Variants of a minibinder against anaerobic class I fumarate hydratase

The target is a bacterial anaerobic class I fumarate hydratase, an enzyme that interconverts fumarate and malate. The chain used here may be a single domain of it.

Target sequence: MDKHIQAPITKEVSESLRAGDYIYITGTIYTARDAAHKRMDETLARGETLPINIEGQAIYYMGPSPAREGRPIGSAGPTTSSRMDKYAPKLLDMGLAAMIGKGKRSKEVMDAIIRNKSVYLAAVGGAGALLSKCIKSSEVVAYEDLGTEAIRKLEVVDFPVIVVADCVGNNLYETAIKEYQKI

Starting binder, 66 residues: ESREERILFLMMVFIIMLRDLADAAAERGDITEEEADELEDALFEIFKKVRALYKKAEEENEAANQ

The predicted pose of the binder on its target:
């Protein structure tokens, strides 16, 4: 059954999601990929505070997407999530509610999802028009010098995702294999 | 949910897994990033069709249960 949720995401909402749920996110989400995650990790290693409050937020691992005429974001597809695996557990422990990307996550990330009652979501759509149309505005809010990898604040409407990993330990890929074997 | 809904849902999930495999092949150098992107775009077109069938089956099942 399709679900519609608001972002920022409360712990109650993220804890309620289950692998296989098809959901639409409306509200504020943030983008960050490789260089932004590395800089956040370096900032935390120095004992400094992050440039955004990540509690209850969703971070979308968006690939490079220069603005195009008439759109805040041109191509809006995800980058490969596993590149952020070494950074993600610390952010989850600090209150990050959701990660949006594509591909598998490590065991360490899965463990962090469980202990923090958070969720990993796969964006459903190619790089192209569907995801781009859901993004209504985009603003650089940190690490502007990183250019295309700056942290962006996005306002999205009905941004489509599927829950891949939930906080009770379900992994959609494992579940689907088991169900297929019953056919 | 009906058997039809169940099968169509599994098809959507396997399409997502195929996207992940295309990414893995590109990371190993078995195909280029451009080739993986093309495969993923095609997989998304199939995904949209399967999802339309799934929504139709879901609506029909809900109507039958009322």
């Amino acid at each position: 059954m399709d679900k519609h949720i608001q972002a920022p995401i409360t712990k109650e909402v993220s804890e309620s999601l289950r692998a296989g749920d098809y959901i639409y996110i409306t509200g504020t989400i943030y983008t960050a990929r490789d260089a932004a995650h590395k800089r956040m990790d370096e900032t935390l290693a120095r004992g400094e505070t992050l440039p955004i409050n990540i509690e209850g937020q969703a971070i979308y691992y968006m690939g490079p997407s220069p603005a195009r005429e008439g759109r805040p974001i041109g191509s809006a597809g995800p980058t490969t999530s596993s590149r952020m695996d070494k950074y993600a557990p610390k952010l989850l422990d600090m209150g990050l509610a959701a990660m949006i990307g594509k591909g598998k996550r490590s065991k360490e990330v899965m463990d962090a999802i469980i202990r923090n009652k958070s969720v990993y979501l796969a964006a459903v759509g190619g790089a192209g028009a569907l995801l781009s149309k859901c993004i209504k505005s985009s603003e650089v809010v940190a690490y502007e010098d990183l250019g295309t990898e700056a942290i962006r604040k996005l306002e999205v409407v009905d941004f489509p995702v599927i829950v891949v990993a939930d906080c009770v330990g379900n992994n959609l890929y494992e579940t689907a294999i088991k169900e297929y074997q019953k056919i | 949910e009906s058997r039809e809904e169940r099968i169509l849902f599994l098809m959507m999930v396997f399409i997502i897994m195929l996207r992940d495999l295309a990414d893995a092949a590109a990371e190993r150098g078995d195909i280029t990033e451009e080739e993986a992107d093309e495969l993923e775009d095609a997989l998304f077109e199939i995904f949209k069709k399967v999802r339309a069938l799934y929504k139709k089956a879901e609506e029909e099942n809900e109507a039958a249960n009322q």

The site combines a target helix carrying L172, Y173, A176, I177, E179 and Y180 with a strand surface that includes G20, Y22 and I162, and a loop running from V124 to G126. Much of this is nonpolar, but the target also presents charges at D2, R83, K102 and E179.

The binder meets it with two helices. Helix 1 lays F9, L10, V13, F14, I16 and M17 along the target helix, while its R6 and D23 pair with target E179 and K102. Helix 2 sets F44 and F47 against target V124 and brings R51 and K55 to target D2. Edits always refer to the binder, and each variant is built on and compared with the current lead, initially the starting design. All structures and outcomes here come from computation, and none has been measured.

1. V13Y is predicted to be deleterious, and the starting design stays. The valine sits against target L172 and A176, whereas the tyrosine variant cannot be placed reliably. A large aromatic ring probably has no room where the two helices come this close.

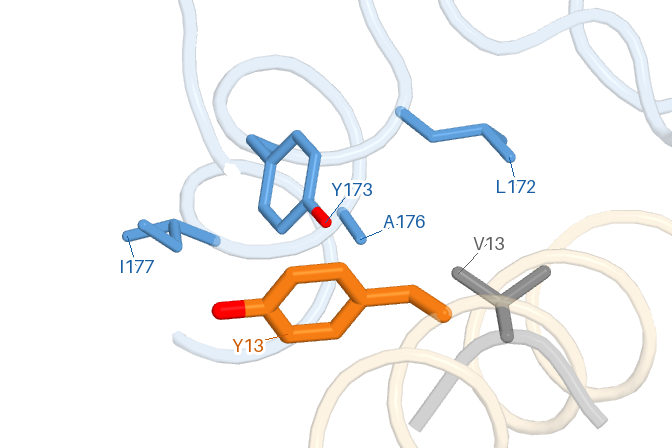
V13Y beside target L172, Y173, A176 and I177, with the old side chain in gray, the new one in orange and target residues in blue. Here and below, any dashes link polar atoms that lie close in one sampled model; the discussion ignores those that don't recur across predictions.

2. F9D/D23S/F44L outperforms the starting design in silico and becomes the current lead. Position 9 gives up its packing against target G20 and L172, and the aspartate only grazes target M1. S23 replaces the salt bridge to target K102 with a hydrogen bond. L44 stays on target V124 but touches G126 in place of G125 and L130. With all three changed together, this comparison cannot say which edit helps.

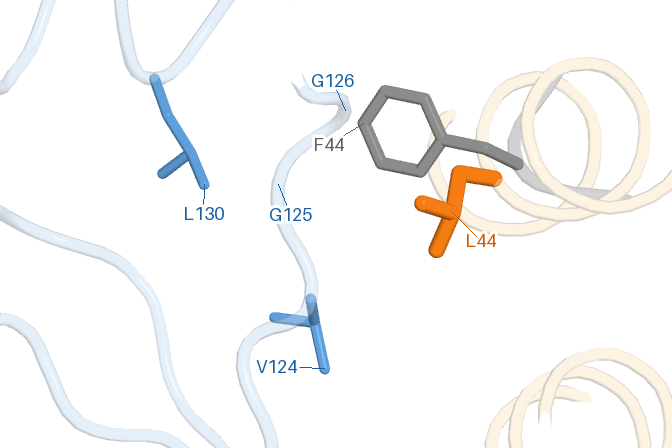
F44L with target V124, G125, G126 and L130.

3. S23D is predicted to diminish binding, so serine is kept. Aspartate restores the salt bridge to target K102, and binder R19 gains a hydrogen bond to the backbone of target G125. However, binder I16 and L44 both leave target V124, and L44 also leaves G126. The charge pair seems to come at the price of nonpolar packing elsewhere, which suggests that D23S contributes to the previous gain.

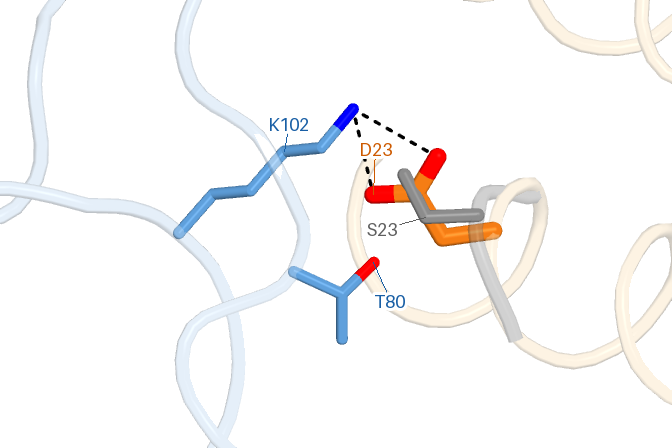
S23D with target T80 and K102.

4. For L10G the predicted effect is strongly negative, and the edit is dropped. Leucine covers target A176, E179 and I183, while glycine makes no lasting contact. Farther off, binder E40 loses its salt bridge to target K102 and binder D20 its packing against G103, though binder I16 picks up target I162. Glycine removes a hydrophobic side chain and also tends to loosen helices, and either could matter.

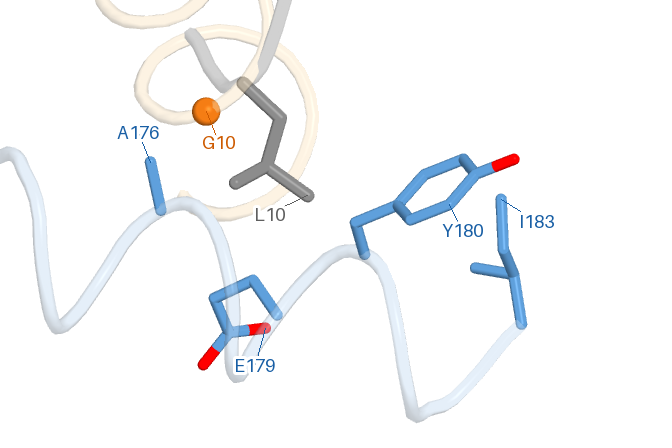
L10G with target A176, E179, Y180 and I183.

5. F14W/R19M/R51M underperforms badly in silico and is set aside. In the current lead, F14 rests on target A176 and Y180, R19 hydrogen-bonds to the backbone of target A123, and R51 pairs with target D2 while hydrogen-bonding to Y22 and Y24. The variant has no dependable bound arrangement. Methionine cannot reproduce those polar interactions, and tryptophan adds bulk, but their shares of the loss are unknown.

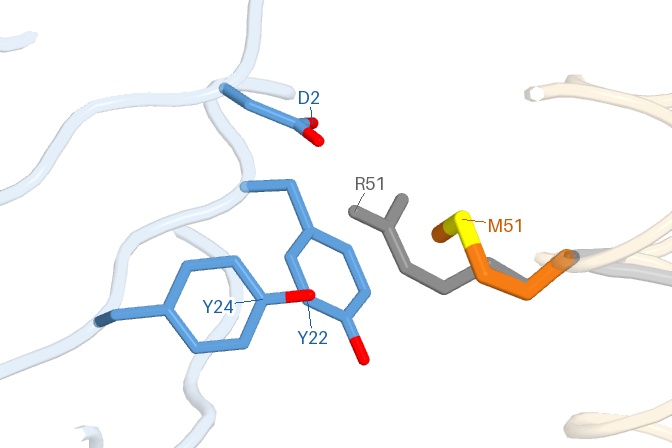
R51M, laid onto the earlier design's pose, with target D2, Y22 and Y24.

6. F14M/M17I/F47M is predicted to bind far more weakly, leaving the current lead in place. It alters packing on both binder helices: F14 against target A176 and Y180, M17 against target Y173 and I177, and F47 against target Y22 and V124. How the variant docks is uncertain. All the replacements are hydrophobic, so shape appears to matter at one or more of these positions.

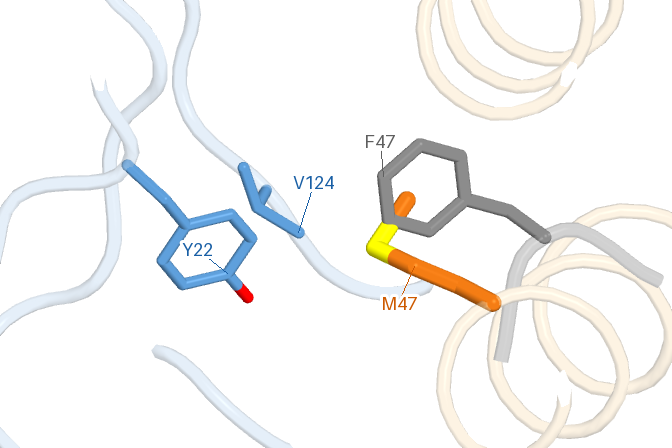
F47M with target Y22 and V124.

7. F47I is predicted to be severely deleterious and is not kept. The phenylalanine lies against target Y22 and V124, and with isoleucine no convincing complex emerges. A shorter, β-branched side chain presumably cannot supply the broad face that the ring offers to the tyrosine.

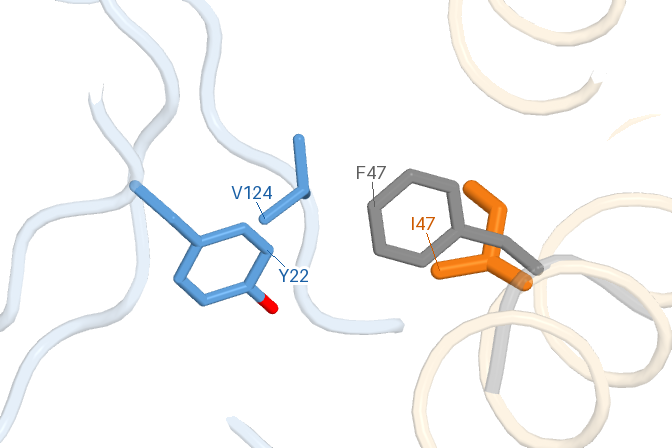
F47I, laid onto the earlier design's pose, with target Y22 and V124.

8. V13L/E27Q/E58M has a large negative predicted effect and is discarded. In the current lead, V13 fits against target L172 and A176, E27 touches target T80 and forms a salt bridge with R83, and E58 only brushes target M1. The variant's placement is too uncertain to read contacts from. Crowding at position 13 would agree with the tyrosine result, but losing the charge at position 27 is also plausible.

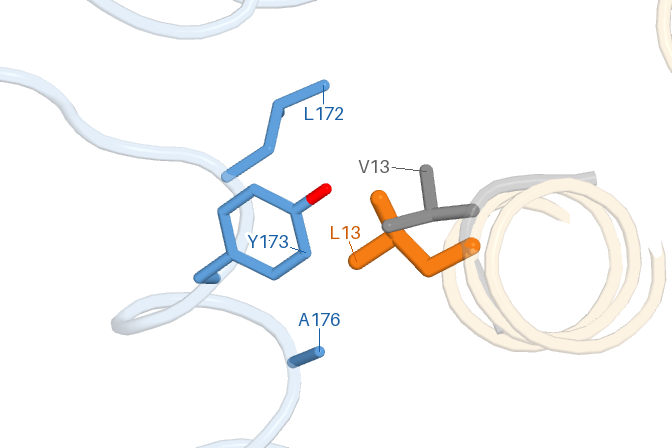
V13L with target L172, Y173 and A176.

9. I16L/I46T/Y54F is predicted to diminish binding sharply, and the current lead stands. Before the edits, I16 contacts target V124 and Y173, I46 has no persistent target partner, and Y54 scarcely reaches target M1. The variant settles into no trustworthy pose, so contacts do not identify the cause. Residues with little target contact may still support the binder's own fold.

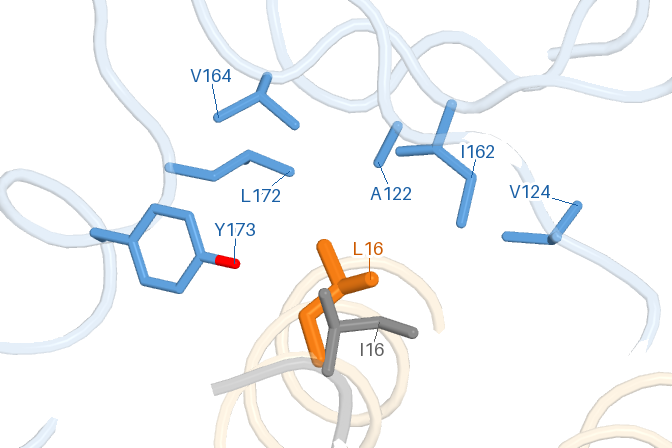
I16L with target A122, V124, I162, V164, L172 and Y173.

10. K55A is predicted to bind much more weakly, so lysine stays. Alanine loses the salt bridge to target D2 and finds nothing in its place. Binder I16 also slips off target Y173, and binder L44 shifts from target G126 to G125. The lysine may anchor this end of helix 2 and thereby help seat the hydrophobic face.

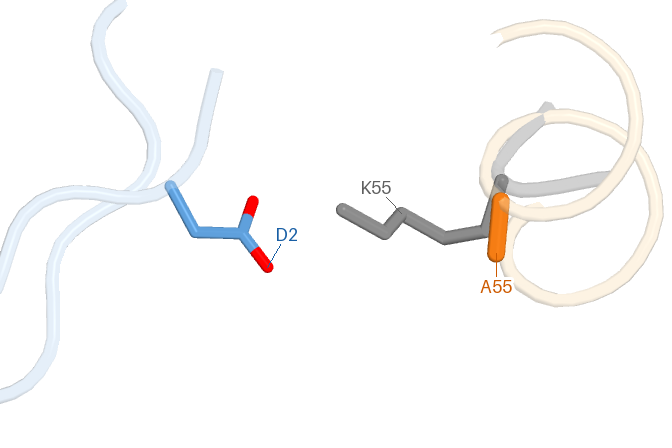
K55A with target D2.

11. D9F is predicted to boost binding and becomes the current lead. Where aspartate hardly meets target M1, the restored phenylalanine packs against target G20, I162 and L172. Binder F14 also gains target I177, while binder L10 loses I183. This nonpolar patch evidently suits a ring better than a carboxylate, so variant 2 probably improves in spite of F9D.

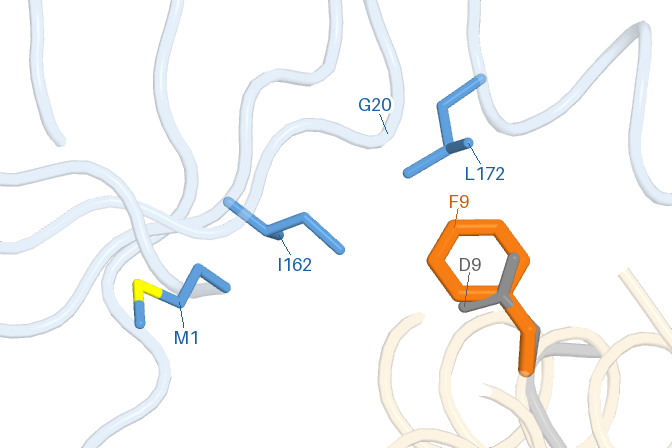
D9F with target M1, G20, I162 and L172.

12. I16L is predicted to be beneficial and is carried forward. Leucine keeps the contact with target V124 but loses Y173, and binder D20 loses its hydrogen bond to that same tyrosine. The contacts do not explain the gain, though leucine's greater preference for helices might contribute. The loss in variant 9 may therefore come from its other edits, or from its different background, with aspartate at position 9.

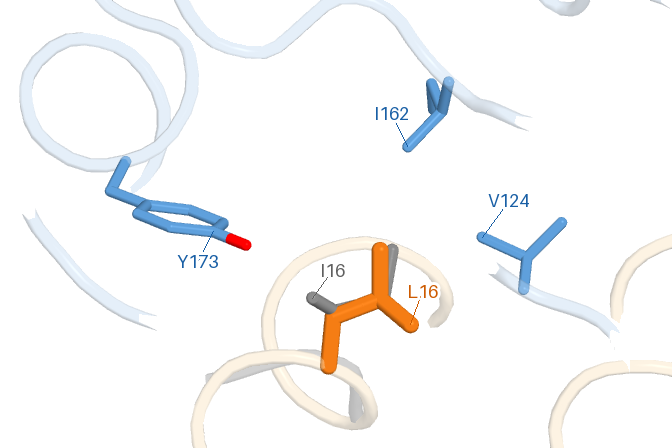
I16L with target V124, I162 and Y173.

13. L10W/S23Y/D37H underperforms by a wide margin in silico and is dropped. W10 keeps target A176 and E179, adds L172 and T175, and leaves Y180. Y23 exchanges the hydrogen bond to target K102 for packing against P78 and K102, while H37 meets target S75 where aspartate skims R68. Binder M17 and F47 pick up target A176 and I162 as binder V13 and F9 lose them. The larger side chains may be shifting a good fit, and their new contacts do not compensate.

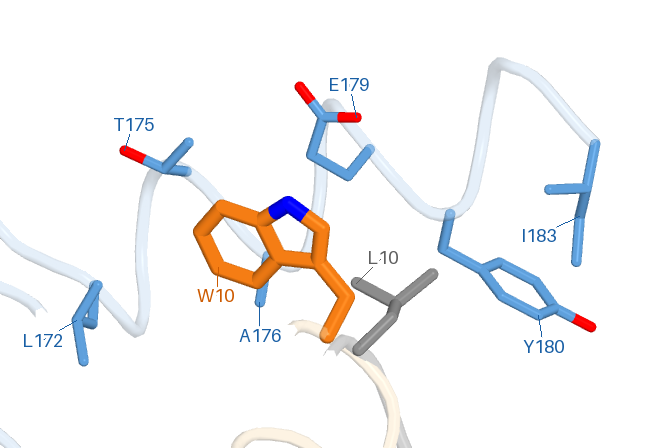
L10W with target L172, T175, A176, E179, Y180 and I183.

14. F14M is predicted to be neutral, and the current lead keeps phenylalanine. Methionine holds on to target Y180 while giving up A176, so a flexible hydrophobic side chain seems sufficient. This points toward M17I or F47M as the trouble in variant 6, although the background has since changed.

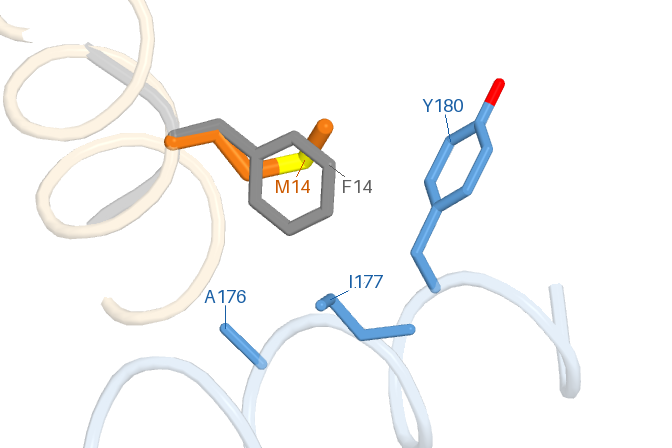
F14M with target A176, I177 and Y180.

15. The predicted effect of R51H is negative, and arginine remains. Histidine still lies against target Y22 but makes no salt bridge to D2. Being shorter and mostly uncharged at neutral pH, it probably performs only the packing part of arginine's job.

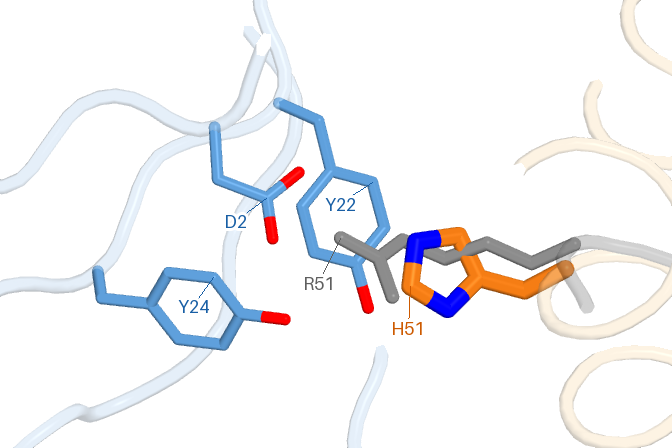
R51H with target D2, Y22 and Y24.

16. F47L is predicted to bind more weakly and is not adopted. Leucine retains target V124 but no longer reaches Y22, and binder F9 loses target I162. Together with the isoleucine result, this suggests that position 47 needs an aromatic ring to span Y22 and V124 on the target.

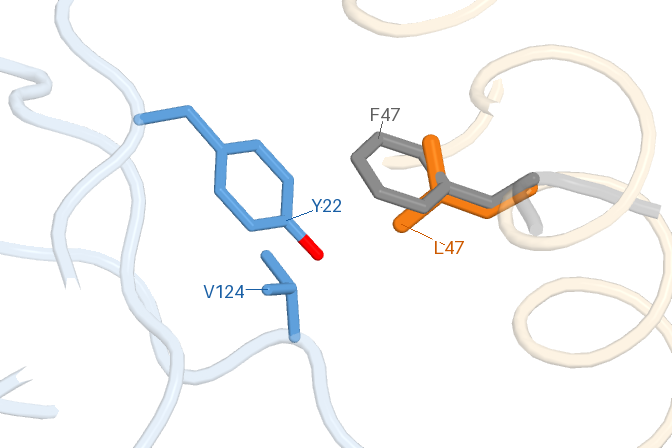
F47L with target Y22 and V124.

17. R6A/D37G/R51K is predicted to be deleterious, so the current lead is unchanged. A6 loses the salt bridge to target E179, and G37 loses a marginal contact with target R68. K51 preserves both the salt bridge to target D2 and the packing against Y22. The missing charge at position 6 or a helix-weakening glycine is the likelier cause, but no edit is isolated.

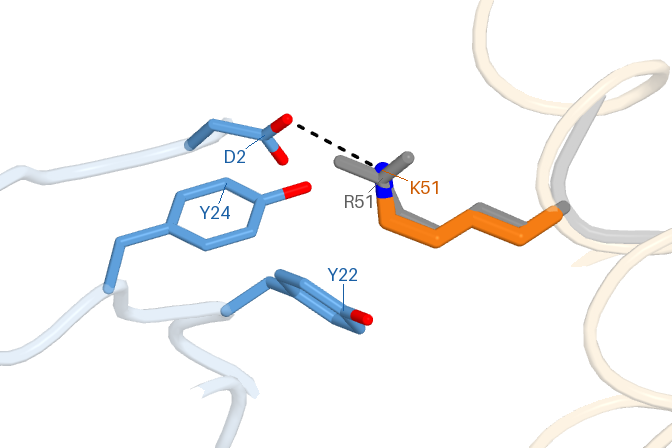
R51K with target D2, Y22 and Y24.

18. L44M performs about the same as the current lead in silico, and leucine is retained. Leucine touches target V124, and methionine extends that contact to G125 and G126. The extra reach along this loop brings no clear predicted benefit.

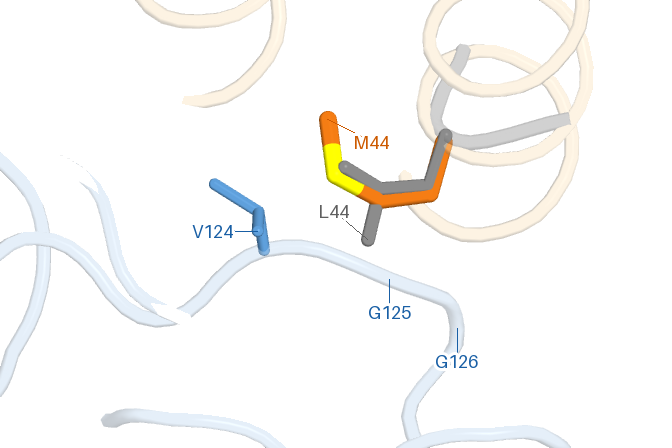
L44M with target V124, G125 and G126.

The best design overall is variant 12, which differs from the start by I16L/D23S/F44L. It far outperforms the start in silico, and its interface is modelled with confidence.

Final sequence: ESREERILFLMMVFILMLRDLASAAAERGDITEEEADELEDALLEIFKKVRALYKKAEEENEAANQ

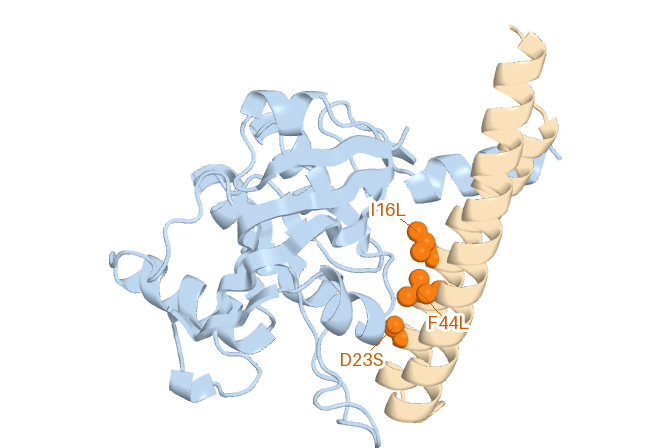
The whole final complex, with the target in pale blue, the binder in pale orange and the side chains that differ from the start as orange spheres.

The predictions favor a closely fitted hydrophobic face on this target. On binder helix 1, that means phenylalanine at 9 for target G20, I162 and L172, leucine at 10 and a small valine at 13 against the target helix, and leucine at 16 beside target V124. Binder M17 covers target Y173 but is never varied alone. On helix 2, they favor phenylalanine at 47 across target Y22 and V124. Binder positions 14 and 44 are more tolerant, each accepting methionine.

Around that face, the predictions favor long, positive side chains at binder 51 and 55 for target D2, and serine over aspartate at 23 for target K102. The best design also pairs binder R6, E27 and E40 with target E179, R83 and K102, and hydrogen-bonds binder R19 and D20 to the target backbone at A123 and G103, though their individual worth is untested. The changes to avoid are aspartate at 9, glycine at 10, bulk at 13, aliphatic replacements at 47 and removal of either positive charge facing target D2.